The target is a YugN-like family protein: MRFEATEFESLKVDLNRLDDIMESHGLVRAGQWDYERVTYDRKFEIREGIFYLRIQGLAVEGDVGKHDAVIQLMTPLLGKHYYPHGVEYGEGEEFPKHLVTSCEKLLADVKKDATNFAW

The starting nanobody, numbered sequentially along its chain, is: QVQLQESGGGLVQAGGSLRLSCAASAALSDFLTVGWYRQAPGKERAAAAAAYSDGGTRAADSVKGRFTISRDNAKNTVYLQMNSLKPEDTAVYYCAALSASRSRYDYWGQGTQVTVSS

In silico complex, binder last:
């Protein structure tokens, strides 16, 4: 599932600020090392299964290993975890309404915090 | 707990200059980032300039070449030198600092008004 209405792609934030904002909302750095891309995930273990809210960003200035890297956020994703296939972020997945509502609120709070530091 | 105190705002004619000061109650080496963020009337708050712990600095494209961020470690103070001011620079300017500690606290000043008349 994609959260297109959030308009996260309008936000550019210093990497150090972004790490702090995401951690304060329970998103942790994830994925393989990459000098151009950051990934933040929050895991949800609920009765319906295991789900991940994913927020990614691209370095538009500097690189991910630097204090002065500037990250442009990407459209947030919600995916369901399927062993051994991993997490599916594609279209056609159905998600519990209470989970979607919780993610929308969390993303609004993240956007509010990120906007205070946007370039 | 860290406190940030801004000063140096006011009314200035277009083409004029101001220097904003942000005095910290802690050593500047305690911060990963110290920056100036501004909110113009009817706009979202946005970054104007930032100074990083490695000595690097950045300015927004809209102020690049006109605004310079600097620090005085002996006075625990960060400055924003604003030159060639334009009416669109009118905003409340906030100083903010990101702690280097694992507590990750983000400290804000109260803001100082800058008004640039044409």
């Amino acid at each position: 599932m994609r959260f297109e209405a959030t308009e996260f792609e309008s936000l550019k934030v210093d990497l150090n600020r972004l790490d702090d904002i995401m951690e304060s909302h329970g998103l942790v750095r994830a994925g393989q090392w990459d000098y151009e891309r950051v990934t933040y995930d929050r895991k949800f273990e609920i009765r319906e299964g295991i789900f991940y809210l994913r927020i990614q960003g691209l370095a538009v200035e500097g690189d991910v290993g630097k204090h002065d890297a500037v990250i442009q956020l990407m459209t947030p994703l919600l995916g369901k975890h399927y062993y051994p296939h991993g997490v599916e972020y594609g279209e056609g997945e159905e998600f519990p309404k209470h989970l979607v509502t919780s993610c929308e609120k969390l993303l609004a709070d993240v956007k509010k915090d990120a906007t205070n530091f946007a370039w | 707990q860290v406190q940030l105190q801004e000063s140096g705002g006011g009314l200035v004619q277009a083409g004029g200059s101001l220097r904003l000061s942000c005095a910290a109650s802690a050593a500047l080496s305690d911060f990963l980032t110290v920056g100036w963020y501004r909110q113009a009337p009817g706009k979202e708050r946005a970054a104007a300039a930032a100074a990083y712990s490695d000595g690097g600095t950045r300015a927004a494209d809209s102020v690049k070449g006109r605004f310079t961020i600097s620090r005085d470690n002996a006075k625990n103070t960060v400055y924003l030198q604003m030159n060639s001011l334009k009416p669109e620079d009118t905003a409340v300017y906030y100083c903010a600092a990101l702690s280097a500690s694992r507590s990750r606290y983000d400290y804000w000043g109260q803001g100082t008004q800058v008004t640039v008349s044409s």

Every structure and binding outcome here is computed rather than measured.

## Round 1

Do Tyr52 to Trp, Ala59 to Ser and Asp106 to Gly together affect binding? They seem to: predicted binding weakens sharply, and the starting sequence remains the parent.

In the binder's CDR2, Tyr52 hydrogen-bonds to target Asp14 and rests against Asp68, while Ala59 only grazes target Trp119. In CDR3, Asp106 forms a salt bridge with target Arg17. The variant cannot be placed reliably, so its contacts are unknown. A bulkier ring at 52 or the missing charge at 106 could be responsible.

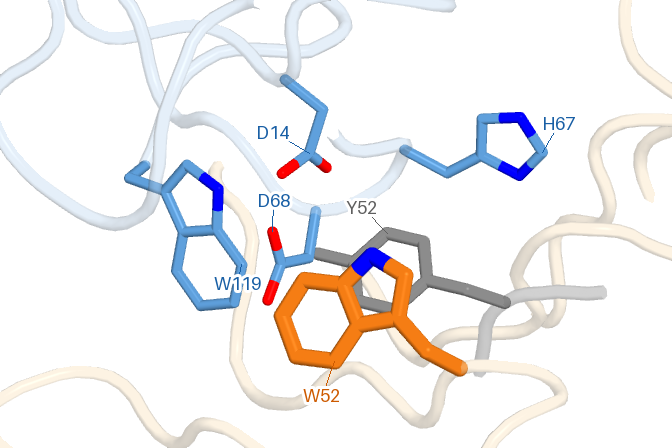
Tyr52 to Trp near target Asp14, His67, Asp68 and Trp119, with the old side chain gray, the new one orange and target residues blue. Dashes in these pictures mark polar contacts in a single prediction; a bond that most other predictions lack is treated as absent in the text.

## Round 2

Can we order Ser53 to Asp, Ala97 to Leu and Leu98 to Arg without worrying about losing binding? No, predicted binding drops steeply.

Binder Ser53 and Ala97 lie at the fringe, near target His67 and Arg17 respectively. Leu98, in CDR3, sits against Asn16, Arg17 and Asp20 of a target helix. No dependable pose emerges. An arginine at 98 might be too long or be repelled by Arg17, though the other mutations may contribute.

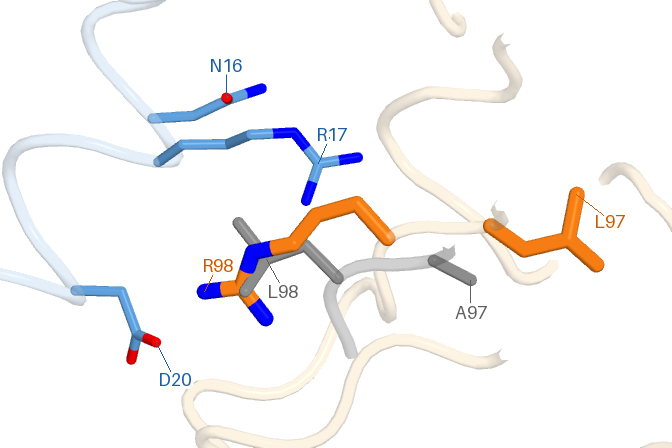
Leu98 to Arg and Ala97 to Leu beside target Asn16, Arg17 and Asp20.

## Round 3

Does Tyr52 to Arg with Leu98 to Asp make a stronger binder, a weaker one or no change? A much weaker binder, by prediction.

The charges look complementary, since binder position 52 faces target Asp14 and Asp68, and 98 faces Arg17. Yet the complex has no convincing model. Both original side chains supply packing surface, which charge may not replace, and Asp98 would also neighbor target Asp20.

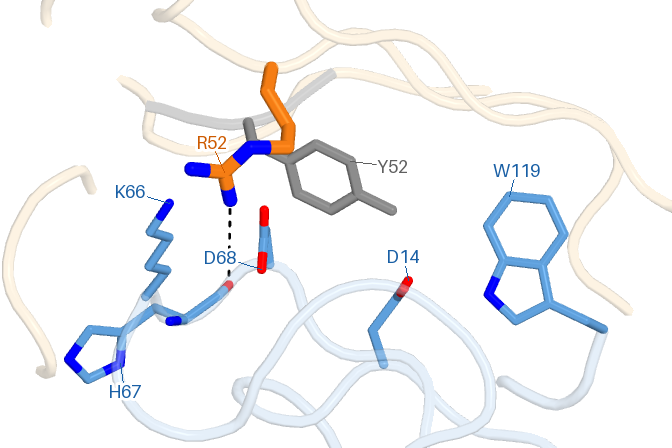
Tyr52 to Arg near target Asp14, Lys66, His67, Asp68 and Trp119.

## Round 4

Should a variant with Arg58 to Leu and Leu98 to Trp bind worse than the parent sequence? Yes, it is predicted to be far worse.

Arg58, in the binder's CDR2, forms salt bridges with target Glu61 and Asp68, hydrogen-bonds to the Asp68 backbone and lies against Val70 and Trp119. Leucine can make none of those polar bonds, and tryptophan at 98 may crowd the helix. With no trustworthy pose, the two effects cannot be separated.

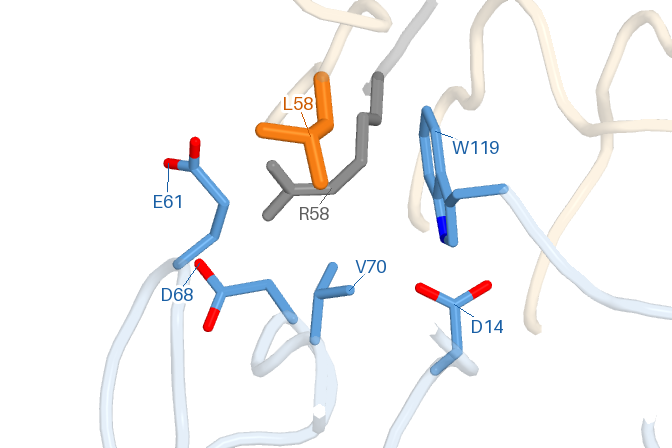
Arg58 to Leu among target Asp14, Glu61, Asp68, Val70 and Trp119.

## Round 5

Would Tyr52 to Phe, Asp54 to Gly and Arg104 to Ile be a gain or a loss? A large predicted loss.

Binder Asp54 only brushes target His67, and Arg104 in CDR3 only brushes Asp20 and Glu23. Phenylalanine keeps the ring at 52 but lacks the hydroxyl for bonding to target Asp14. That is a plausible cause, although the variant's placement is uncertain and glycine could also loosen CDR2.

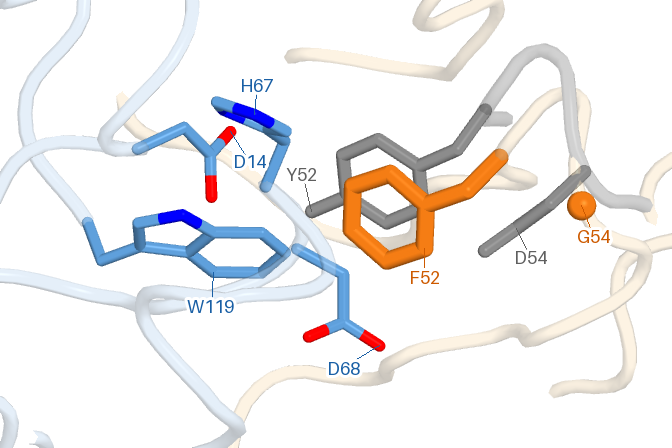
Tyr52 to Phe and Asp54 to Gly near target Asp14, His67, Asp68 and Trp119.

## Round 6

Say we engineer Leu32 to Pro, Tyr52 to His and Arg58 to Lys: gain, loss or no real change? A heavy loss in computed binding.

Leu32, in the binder's CDR1, makes glancing contact with target Asn16 and His67, and proline could distort its loop. Histidine is shorter than tyrosine and may not reach target Asp14. Lysine keeps the charge at 58 but lacks arginine's broad, forked tip. These remain guesses, as no reliable complex is obtained.

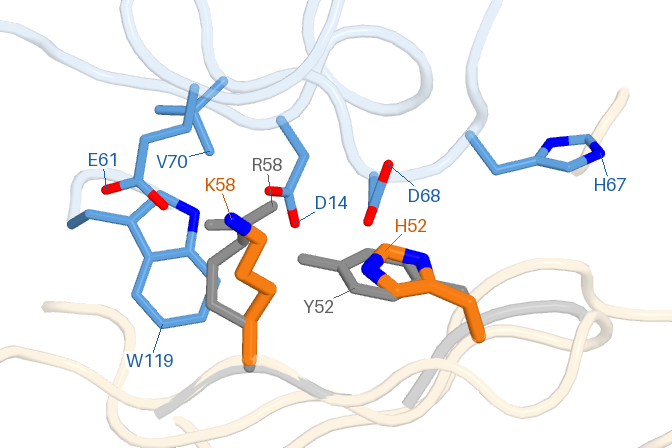
Arg58 to Lys and Tyr52 to His, laid onto the parent's pose, near target Asp14, Glu61, His67 and Asp68.

## Round 7

Do Tyr52 to Ile and Arg104 to His affect binding? Apparently so: modelled binding weakens greatly.

Isoleucine offers neither the ring nor the hydroxyl that binder Tyr52 presents to target Asp14 and Asp68, and histidine largely gives up the charge at 104. The variant finds no clear pose. Every replacement of Tyr52 so far accompanies a large loss, though always alongside other mutations.

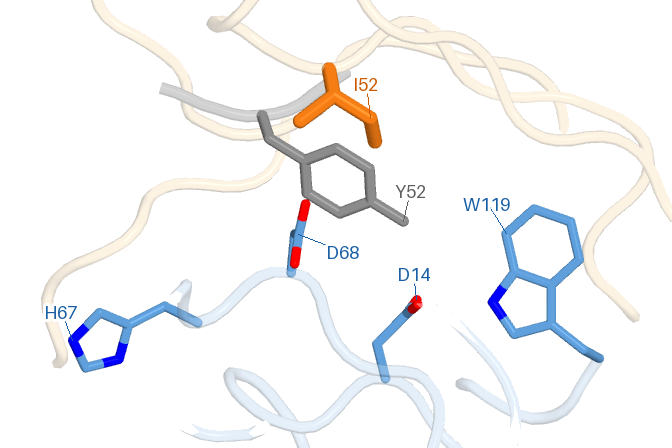
Tyr52 to Ile near target Asp14, His67, Asp68 and Trp119.

## Round 8

Can we order Leu98 to Phe without risking binding? No, binding is expected to drop, so the starting sequence is still the parent.

This mutation stands alone, so the loss belongs to binder position 98. Leucine fits against target Asn16, Arg17 and Asp20, whereas phenylalanine gives no credible pose. Both are hydrophobic, which suggests that size and shape matter here.

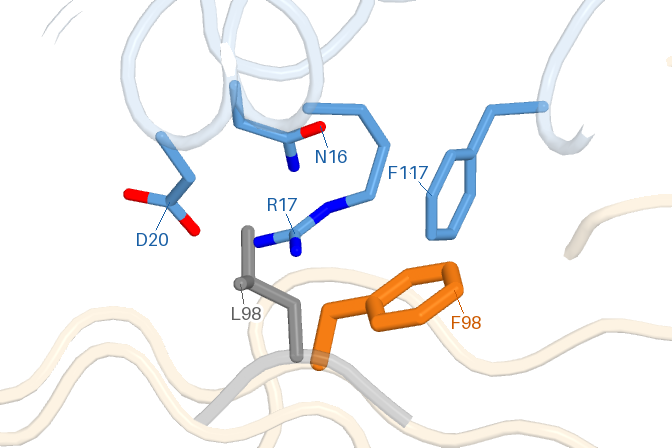
Leu98 to Phe near target Asn16, Arg17, Asp20 and Phe117.

## Round 9

Where do Ala50 to Val, Ser53 to His and Ser103 to Gly belong: stronger, weaker or unchanged? Stronger, by prediction, and this variant becomes the parent sequence.

Binder position 50, in CDR2, touches target Trp119 before and after, and valine may fill the space beside that ring better. His53 makes no lasting target contact, nor does position 103 in either form. Binder Leu32 now settles against target Asn16. No single mutation can be credited.

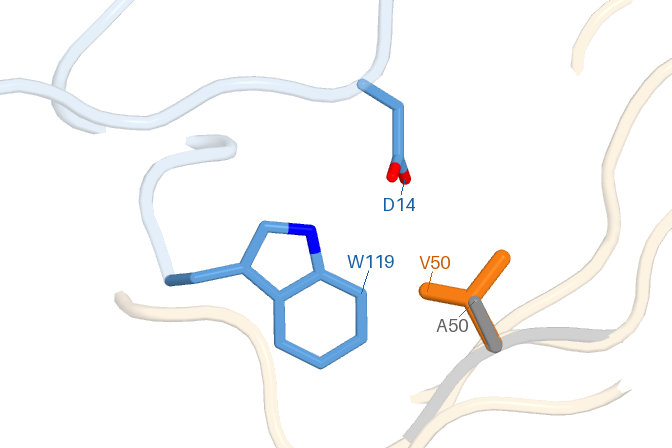
Ala50 to Val beside target Asp14 and Trp119.

## Round 10

Should Tyr105 to Thr bind worse than the parent sequence? Yes, it is predicted to, and Tyr105 stays.

Neither residue at this CDR3 position holds a contact with the target. Elsewhere, binder Arg45 loses its packing against target Asn116, and binder Arg104 loses a salt bridge that the parent makes with target Asp19. The effect is probably indirect, perhaps through the shape of the loop.

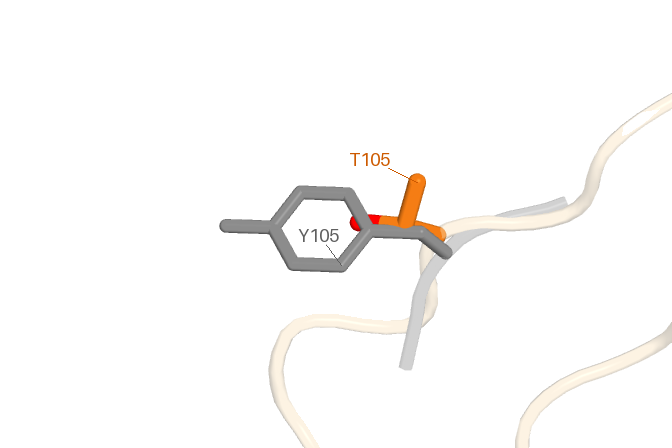
Tyr105 to Thr, with the old binder laid onto the new pose and no target residue close enough to draw.

## Round 11

Would His53 to Ser with Ala97 to Glu be a gain or a loss? A predicted gain, giving a new parent sequence.

The restored binder Ser53 hydrogen-bonds to target His67, where histidine had no stable contact. Glu97, like alanine, only skims target Arg17, so no salt bridge can be claimed for it. Binder Arg104 leaves target Asp19 and now pairs with Asp20 and Asp113, while binder Asp106 loses its bridge to Arg17. The new bonds may outweigh those lost, but the mutations are not tested separately.

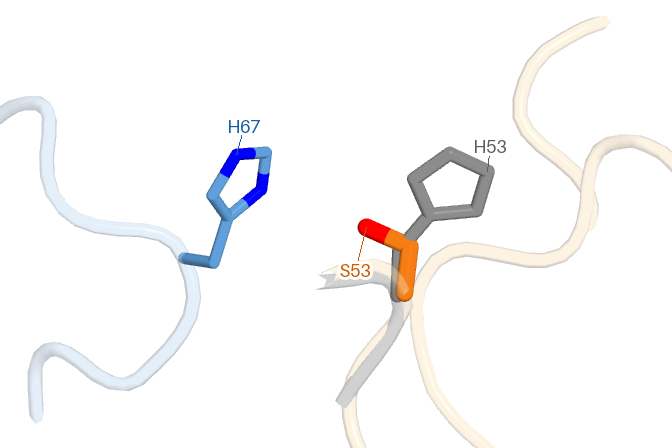
His53 to Ser beside target His67.

## Round 12

Say we put Leu98 to Phe into this parent: gain, loss or no real change? A large predicted loss.

Binder Leu98 still rests on target Asn16, Arg17 and Asp20, and the phenylalanine variant again cannot be positioned with confidence. The same direction in two backgrounds supports the idea that this spot on the helix has little room for a rigid ring.

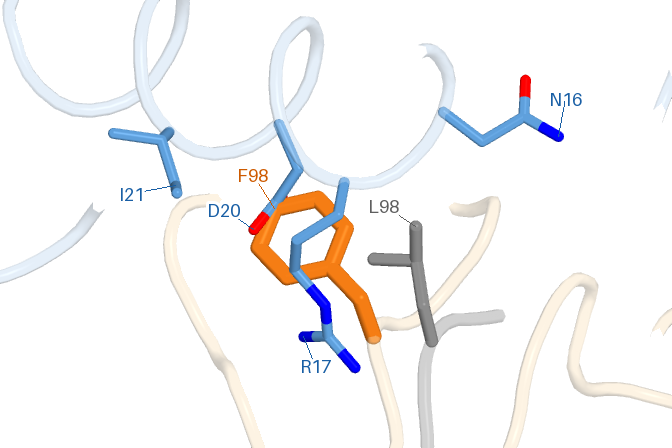
Leu98 to Phe, laid onto the parent's pose, near target Asn16, Arg17, Asp20 and Ile21.

## Round 13

Do Val50 to Ile, Leu98 to Phe and Arg104 to Thr affect binding? They seem to: computed binding falls a long way, and the pose is unresolved.

Threonine cannot keep binder Arg104's salt bridges to target Asp20 and Asp113, and may not reach its hydrogen-bond partner, Ser24. Isoleucine adds bulk against target Trp119. Phe98 alone is already enough for a large loss, however, so we learn little about the other two.

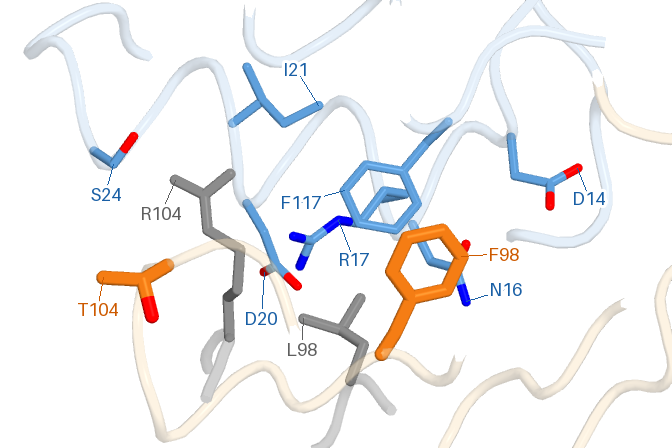
Leu98 to Phe and Arg104 to Thr near target Asn16, Arg17, Asp20, Ile21 and Ser24.

## Round 14

Is it safe to order Thr33 to Gly, Arg58 to Tyr and Arg104 to Tyr? No, binding is expected to fall sharply.

Thr33, in the binder's CDR1, is only marginally in touch with target Asn16 and Arg17. The arginines each serve an acidic patch on the target, Arg58 at Glu61 and Asp68, and Arg104 at Asp20 and Asp113. Losing both charges is a likely explanation, though there is no firm pose to check it against.

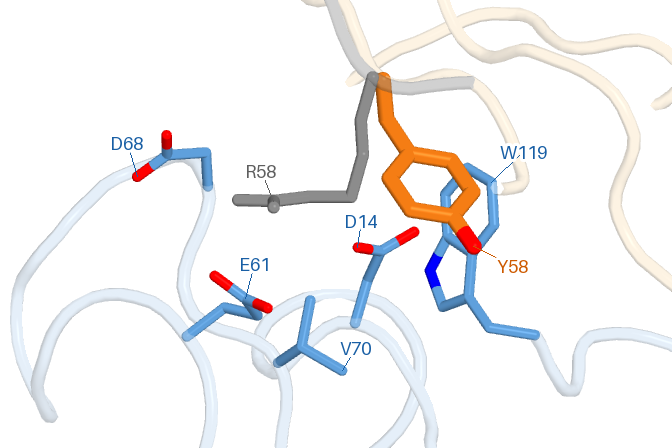
Arg58 to Tyr, laid onto the parent's pose, near target Glu61, Asp68, Val70 and Trp119.

## Round 15

Is Tyr105 to Thr, made in the current parent, stronger, weaker or unchanged? Stronger in the prediction, and it is carried forward.

Binder position 105 again has no persistent target contact with either side chain, so contacts do not explain the gain. The same mutation was a loss in round 10. The parent has since acquired Ser53 and Glu97, suggesting that the effect depends on the rest of the binder.

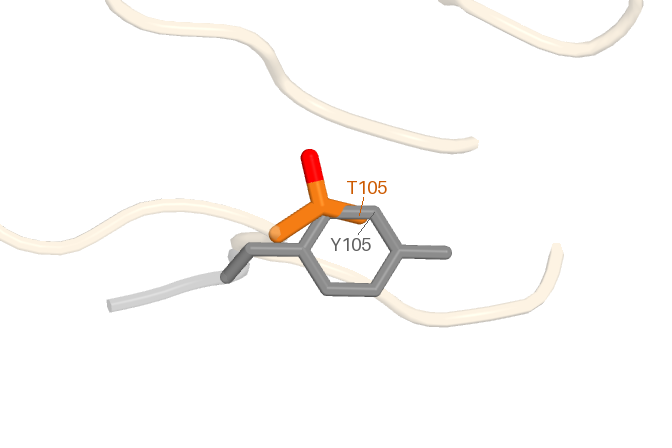
Tyr105 to Thr, with no target residue close enough to draw.

## Round 16

Should Asp54 to Tyr with Arg58 to Lys bind worse than the parent sequence? Yes, far worse by prediction, so the parent is kept.

Binder Asp54 now lies against target His67, where tyrosine may be too large. Lysine at 58 may be unable to engage target Glu61, Asp68 and the Asp68 backbone at once. No well-defined complex results, and either mutation could be the cause.

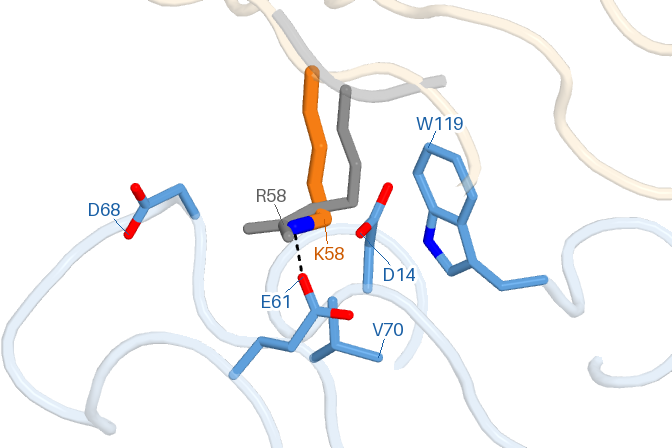
Arg58 to Lys among target Asp14, Glu61, Asp68, Val70 and Trp119.

## What the predictions favor

The best design comes from round 15: QVQLQESGGGLVQAGGSLRLSCAASAALSDFLTVGWYRQAPGKERAAAAVAYSDGGTRAADSVKGRFTISRDNAKNTVYLQMNSLKPEDTAVYYCAELSASRGRTDYWGQGTQVTVSS

It differs from the start by Ala50 to Val, Ala97 to Glu, Ser103 to Gly and Tyr105 to Thr. Its interface is modelled with confidence, and its predicted binding is far better.

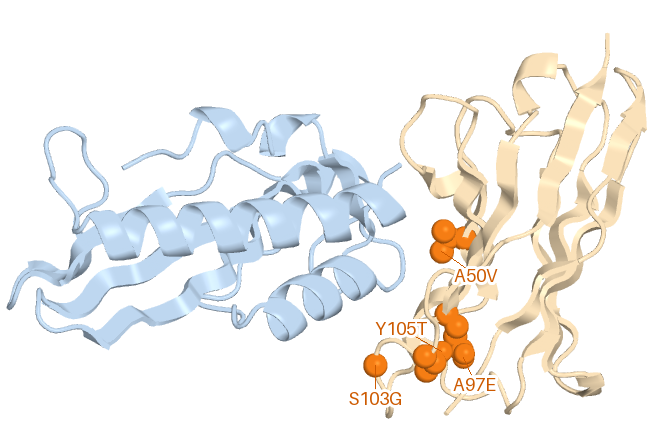
The final complex, with the target pale blue, the binder pale orange and side chains that differ from the start as orange spheres.

The predictions favor a binder that covers the target's terminal stretch, Thr115 to Trp119. Framework residues Tyr37, Glu44, Arg45, Ala47, Ala60 and Trp108 do this, with Ala47 hydrogen-bonding backbone to backbone with target Ala118, though none is varied here. A compact hydrophobic residue at binder position 50, valine in the best design, sits against target Trp119.

In CDR2, they favor Tyr52 for target Asp14, the small polar Ser53 and Asp54 beside His67, and Arg58 for Glu61 and Asp68. In CDR3, they favor Leu98 against the target helix and Arg104 reaching Asp20 and Asp113.

The clearest thing to avoid is phenylalanine at 98, and charged residues or tryptophan there also appear only in predicted losses. Replacing Tyr52, Arg58 or Arg104 looks risky even with similar side chains, although that evidence comes from combined mutations. Positions off the interface, such as 105, can move predicted binding either way and are best retested whenever the parent changes.